# Nanobody mutations at the surface of a bacterial HMA domain-containing protein

The target is a bacterial HMA domain-containing protein.

Target sequence: MTKYTLVVDGMMCGMCESHVNDAVRKAFPVKKVTSSHSRKQTVVVAEEPIDEARLRQVIDATGYTVQSVSCEPYEKKGLFSWGK

Starting nanobody, numbered sequentially rather than by an antibody scheme: QVQLVETGGGLVQAGGSLRLSCVASGGTDGIERIGWFRQAPGKERDFVAGIDLILGDTYYQDSVKGRFTISRDNAKNTVYLQMNSLKPEDTAVYYCKARVQITRPGPRYEDVWGRGTLVTVSS

None of these binders has been made or assayed, and all structures and effects on binding are computed predictions.

## CDR1 and CDR3

The first mutant carries D29→M in CDR1, where the binder's aspartate hydrogen-bonds to target S36 and lies against R39. It is predicted to bind more weakly, and the starting sequence remains the working design. No reliable pose emerges. Methionine can neither reproduce the hydrogen bond nor complement the arginine's charge, which may explain the loss.

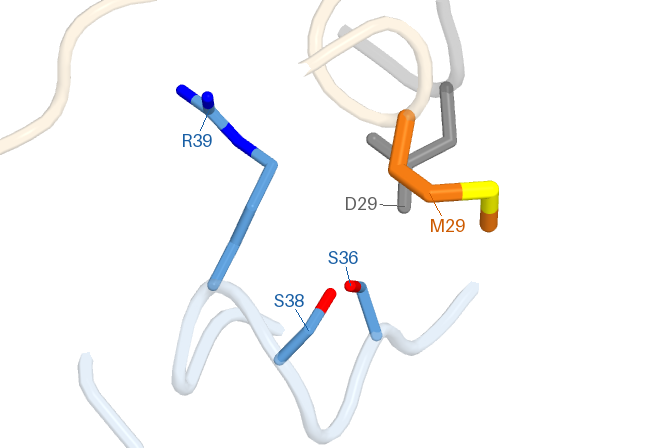
D29→M beside target S36, S38 and R39, with the old side chain in gray, the new one in orange and target residues in blue. These views use one predicted model apiece and draw its polar contacts as dashes; only those that persist from model to model count as bonds in the text.

Binder I34, which only grazes target W82, is the site of I34→M. Predicted binding is essentially unchanged, and the mutation is not kept. Methionine makes the same marginal contact, so one hydrophobic side chain apparently substitutes for the other.

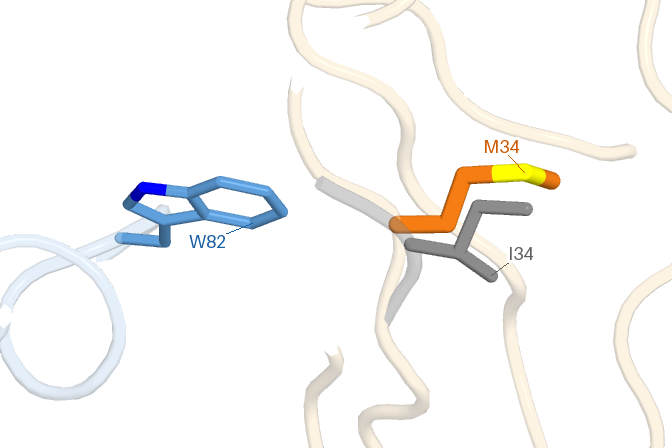
I34→M with target W82.

In CDR3, P107→S replaces a proline that lightly touches target S70 and E72. The modelled interface deteriorates, and proline stays. The mutant cannot be placed with confidence; perhaps the ring matters by restraining the loop.

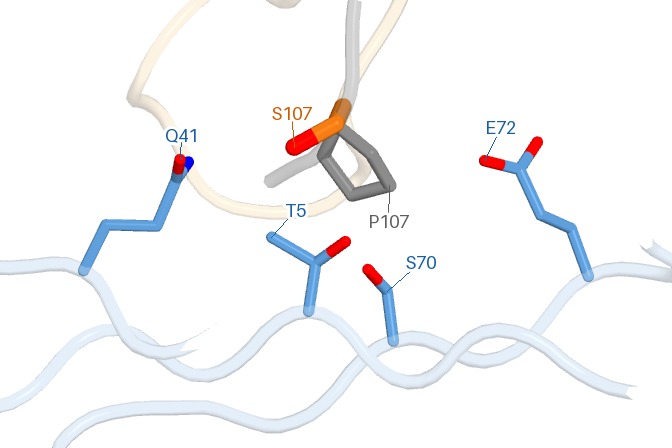
P107→S with target T5, Q41, S70 and E72.

D111→I alters a CDR3 aspartate that has no persistent contact with the target. Weaker binding is predicted, so the mutation is discarded. The pose becomes uncertain, a result that the contacts do not explain.

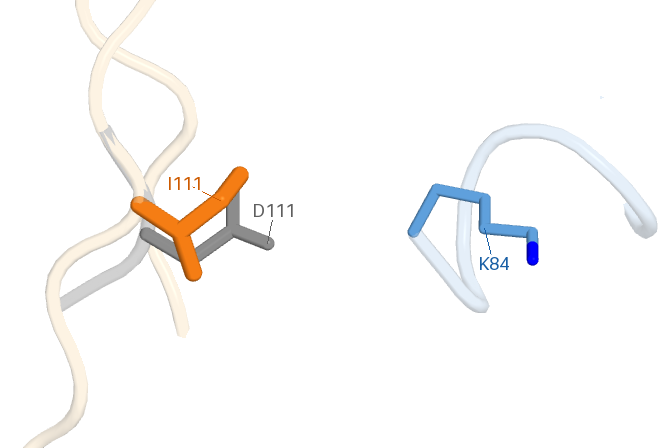
D111→I with target K84.

## The CDR2 flank and the CDR3 loop

Y59→S removes a CDR2 ring that rests on target K76. The modelled interface is about as good as before, and the working design is unchanged. Serine contacts target L79 and F80 instead, while binder R99 packs against target W82 and binder D111 hydrogen-bonds to it. These gains may offset the missing ring.

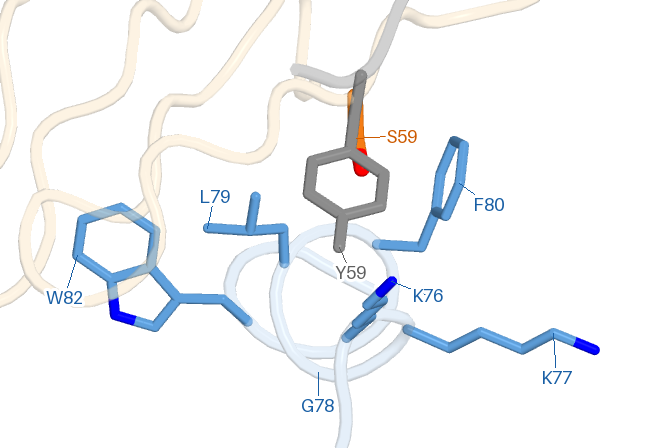
Y59→S with target K76, L79, F80 and W82.

Binder T103 sits against target R39, and T103→Y puts a large aromatic group there. This mutant is predicted to bind more weakly and is set aside. It has no dependable pose, possibly because the site cannot accommodate the ring.

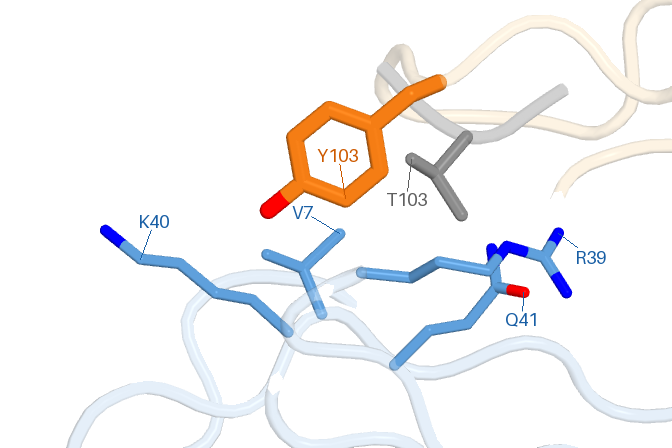
T103→Y with target V7, R39, K40 and Q41.

T103→I exchanges the same threonine, next to target R39, for another β-branched residue. The prediction scarcely moves, and threonine is retained. Isoleucine keeps the R39 contact and also reaches target Q41. The position seems to accept a compact side chain, with or without a hydroxyl, more readily than a bulky one.

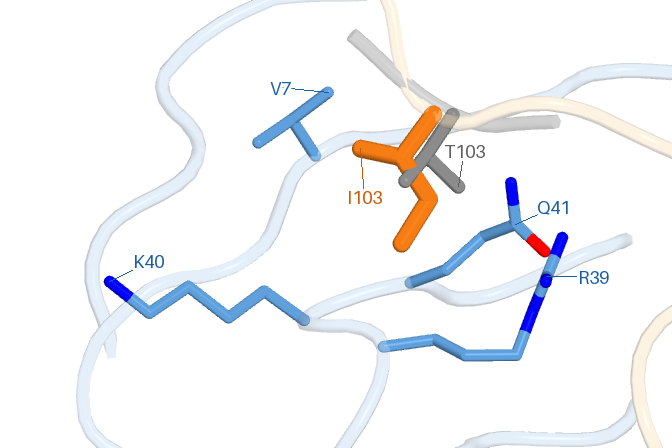
T103→I with target V7, R39, K40 and Q41.

With Y59→W, the binder ring lying on target K76 is enlarged. The modelled interface improves, and this mutant becomes the working design. Tryptophan hydrogen-bonds to the K76 backbone and packs against target K76, L79 and W82. Since serine merely matches tyrosine, the advantage probably comes from the indole's combination of a broad nonpolar face and a well-placed hydrogen-bond donor.

The pose also shifts. Binder D29 and I31 form backbone hydrogen bonds with target R39, while D29 gives up its packing on R39 and its bond to S36. Binder D52 loses a hydrogen bond to target Y74, and binder E32 approaches the similarly charged target E72.

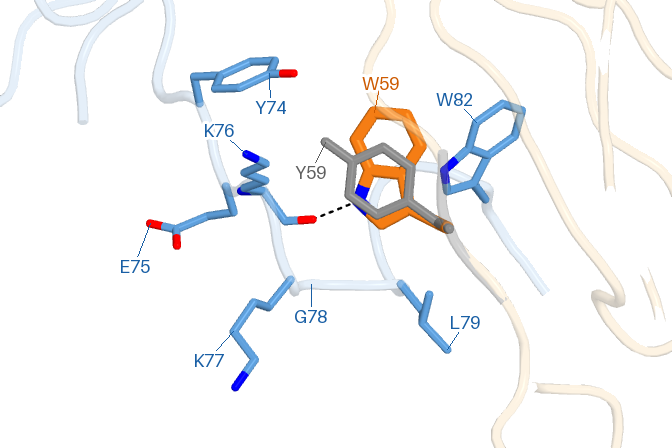
Y59→W with target Y74, K76, L79 and W82, the earlier binder superimposed on the new pose.

## Around target R39 and W82

L53→Y changes a CDR2 leucine that makes only glancing contact with target R39. Binding is predicted to weaken, and leucine stays. Tyrosine engages R39 no more closely, while in CDR3, P105 loses its packing on target T5 and S68, and G106 its backbone hydrogen bond to target S70. The effect therefore appears indirect.

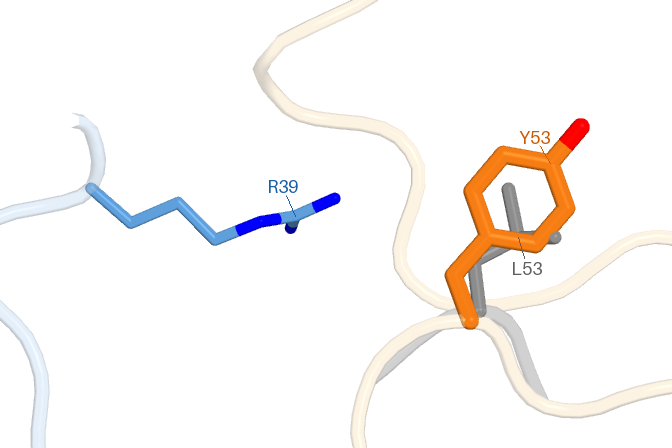
L53→Y with target R39.

I34→S makes the binder residue at the edge of target W82 small and polar. The modelled interface deteriorates, leaving the working design as it is. Serine still brushes W82, but the pose moves. Binder D29 and I31 lose their backbone bonds to target R39, and D29 instead packs on R39 and hydrogen-bonds to target S36 and S38. Because methionine is tolerated in the starting design, hydrophobic bulk here probably supports CDR1 from within the nanobody.

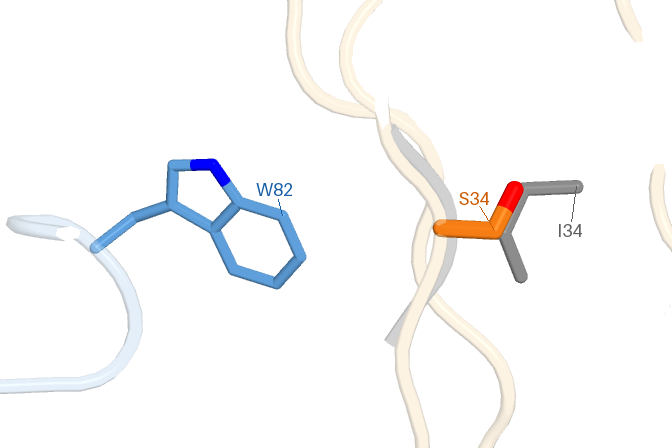
I34→S with target W82, the earlier binder superimposed on the new pose.

L53→E introduces a negative charge at the binder leucine that skims target R39. The mutant is predicted to bind much more weakly and is dropped. Despite the nearby arginine, no credible pose is found. Considered alongside tyrosine, this suggests that leucine's size and nonpolar character help to organize the binder's loops.

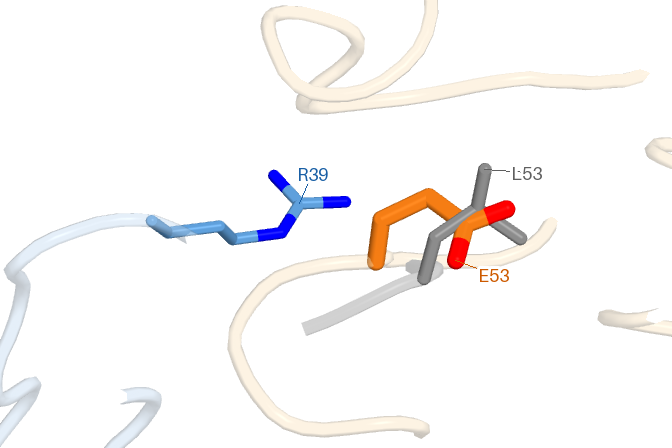
L53→E with target R39, the mutant superimposed on the earlier design's pose.

G30→Q adds a side chain to a CDR1 position with no consistent target contact. Tighter binding is predicted, and Q30 joins W59 in the working design. Glutamine only just reaches target R39, too little to account for the gain. Replacing a flexible glycine might steady the neighbouring D29 and I31, which bond to R39 through the backbone.

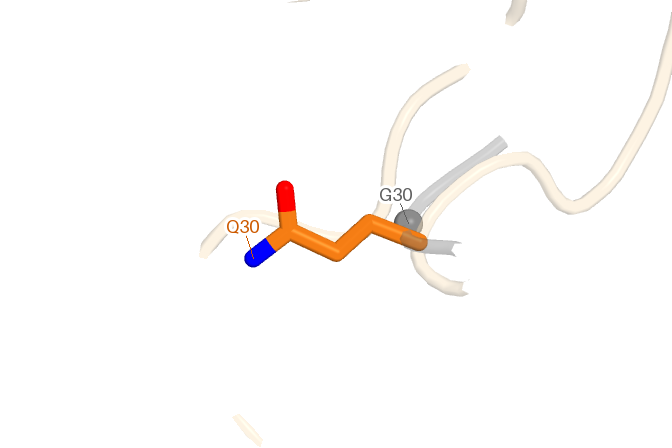
G30→Q, with no target residue near enough to be drawn.

## The face of the target's strands

Binder R99 forms a salt bridge with target E72 while lying near the positively charged target K3, and R99→L removes its charge. The modelled interface deteriorates sharply, so arginine is retained. Leucine makes no lasting target contact. Binder K97 gains packing on target W82, but binder R33 loses its hydrogen bond to target S81, and binder D57 and W59 no longer pack on target K76 and Y74, respectively. Any relief of repulsion seems outweighed by the lost salt bridge and the wider disturbance.

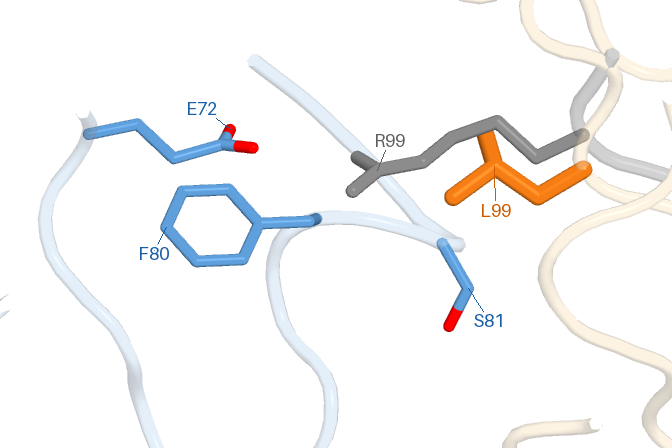
R99→L with target E72, F80 and S81.

D57→W replaces a CDR2 aspartate that forms salt bridges with target K32 and K76, packs on K76 and hydrogen-bonds to Y74. This mutant is predicted to bind more weakly and is not adopted. Tryptophan spreads across target K31, K32, V45, Y74 and K76. Binder R33 and F47 gain contacts with target L79 and F80, and binder D52 bonds to Y74, but F47 and W59 lose target W82, and R33 loses S81. Between the lysines, a carboxylate appears more valuable than added nonpolar surface.

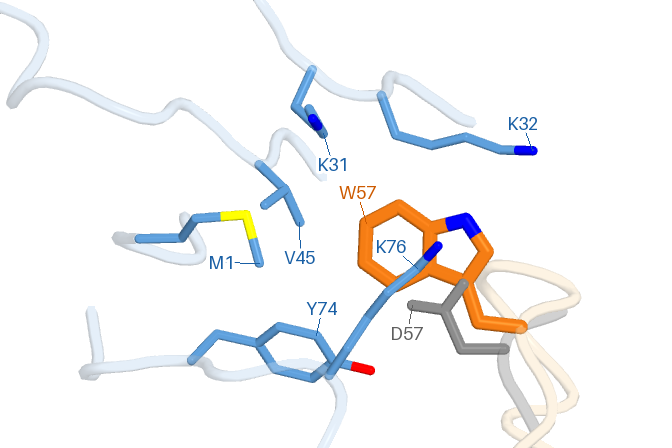
D57→W with target K31, K32, V45, Y74 and K76.

In CDR3, P105 packs against target V7, S68, V69 and S70 and makes a backbone hydrogen bond to S70. The mutation P105→A removes its ring. The modelled interface improves, and A105 is carried into the working design. Alanine gives up the packing but preserves the S70 bond, and binder R104 gains a backbone hydrogen bond to target Q41. A less constrained backbone may let this part of the loop settle into a better hydrogen-bonding position.

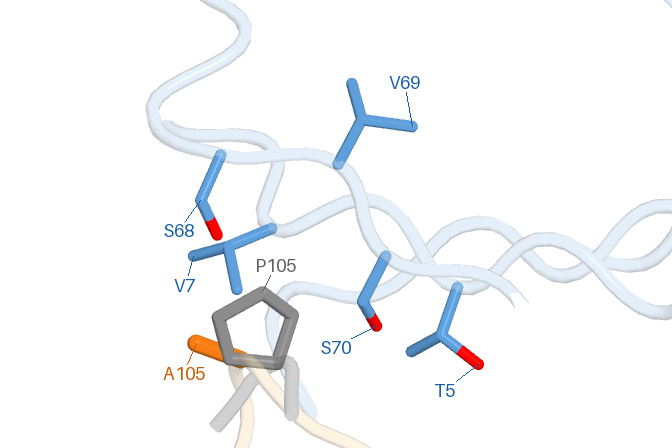
P105→A with target T5, V7, S68, V69 and S70.

## Near target K3, Y74 and the C-terminal tail

Binder D52 now makes only slight contact with target K3 and Y74, and D52→E lengthens it by a methylene group. Predicted binding weakens, and aspartate stays. Glutamate forms a salt bridge with K3, but binder R33 also ends up close to that lysine. Repulsion between the positive charges may cancel the benefit.

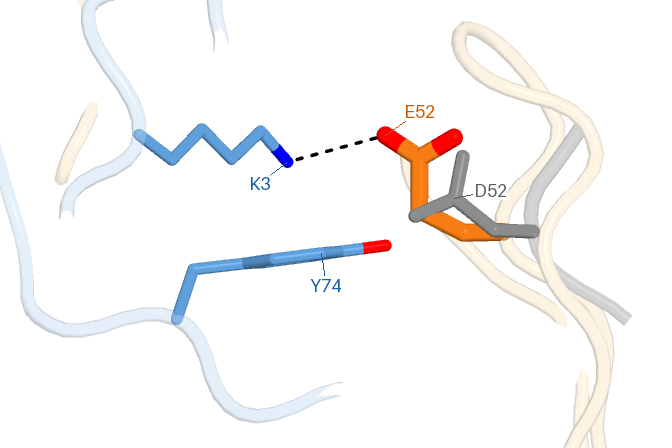
D52→E with target K3 and Y74.

D52→G removes the same side chain from the fringe of target K3 and Y74. The mutant is predicted to bind far more weakly and is discarded. Glycine has no stable target contact, binder L55 loses its packing on target K3 and V45, and binder F47 loses target L79. New contacts from binder W59 to target K77, and from binder K97 to the target W82 backbone, evidently do not compensate. Aspartate may be holding CDR2 in shape.

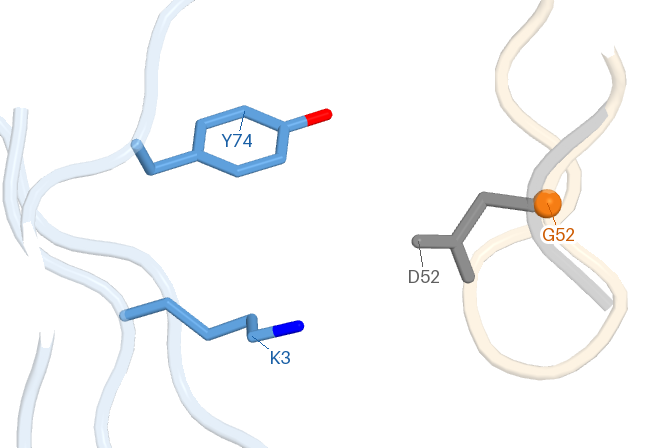
D52→G with target K3 and Y74.

R33→E reverses the charge of a CDR1 residue that hydrogen-bonds to target S81 and lies against W82. The modelled interface deteriorates markedly, and arginine is kept. Glutamate still touches W82 but lacks the S81 bond. Target R39 loses its backbone bonds with binder D29 and I31 and its packing with I54, although binder D29 and Q30 now lie against it and binder D52 bonds to target Y74. Arginine's long, cationic side chain probably suits the tryptophan ring and serine better than a carboxylate does.

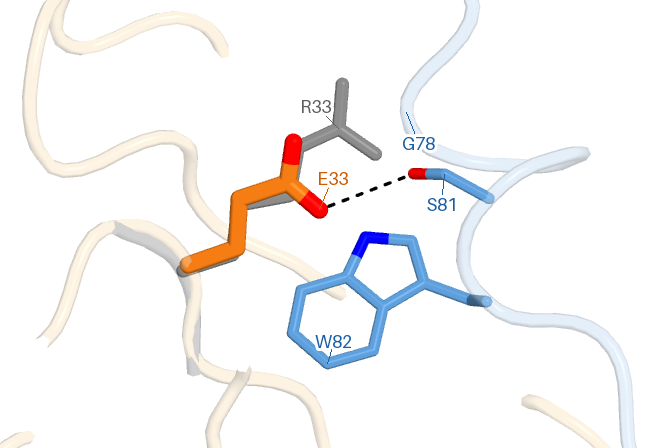
R33→E with target G78, S81 and W82, the earlier binder superimposed on the new pose.

D52→W places a large ring where the binder's aspartate lightly meets target K3 and Y74. Much weaker binding is predicted, and the working design stands. Tryptophan packs on target Y74, G78 and L79 and hydrogen-bonds to the K76 backbone. Binder R33, F47 and I54 gain contacts with target L79, F80 and T34, respectively. However, the framework residues F37 and F47 lose target W82, and R33 loses S81, suggesting that the ring displaces the target's tail. Across these substitutions, the short aspartate seems best able to preserve the surrounding contacts.

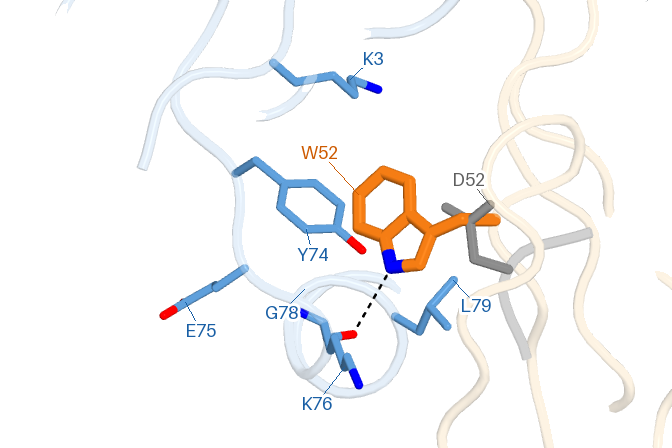
D52→W with target K3, Y74, K76, G78 and L79.

## The resulting interface

The best design combines G30→Q, Y59→W and P105→A. It is predicted to bind far more tightly than the starting nanobody, and its interface is modelled with confidence.

Final sequence: QVQLVETGGGLVQAGGSLRLSCVASGGTDQIERIGWFRQAPGKERDFVAGIDLILGDTWYQDSVKGRFTISRDNAKNTVYLQMNSLKPEDTAVYYCKARVQITRAGPRYEDVWGRGTLVTVSS

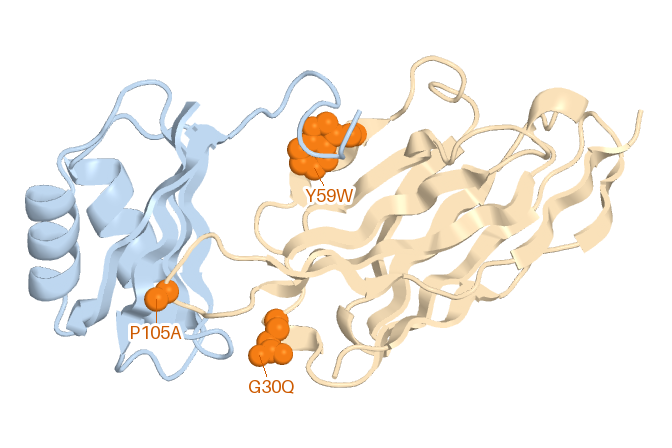
The whole final complex, with the target in pale blue, the binder in pale orange and side chains that differ from the start as orange spheres.

The predictions favor an aromatic surface for the target's C-terminal tail. Binder W59 covers target Y74, K76, L79 and W82, supported by F37 and F47, while binder R33 lies on W82 and bonds to S81. On the adjoining strands, they favor the carboxylate of binder D57 between target K32 and K76 and an arginine at binder position 99. Binder L55 supplies nonpolar packing on target V43 and V45, and binder E32 pairs with target K3, though neither position is varied here.

At target R39, Q41 and S70, the preferred design relies largely on hydrogen bonds involving the backbone, made by binder D29, I31, R104 and A105. The models favor glutamine over glycine at binder position 30 and alanine over proline at 105, but proline over serine at 107, beside target E72. They also favor a compact residue at 103, a hydrophobic one at 34, leucine at 53, and aspartate at 29, 52 and 111.

The changes to avoid, according to the predictions, are removing or reversing the charges at binder positions 33, 57 and 99, putting large rings at 52, 53, 57 or 103, and buying a new local contact at the expense of the binder's hold on target W82.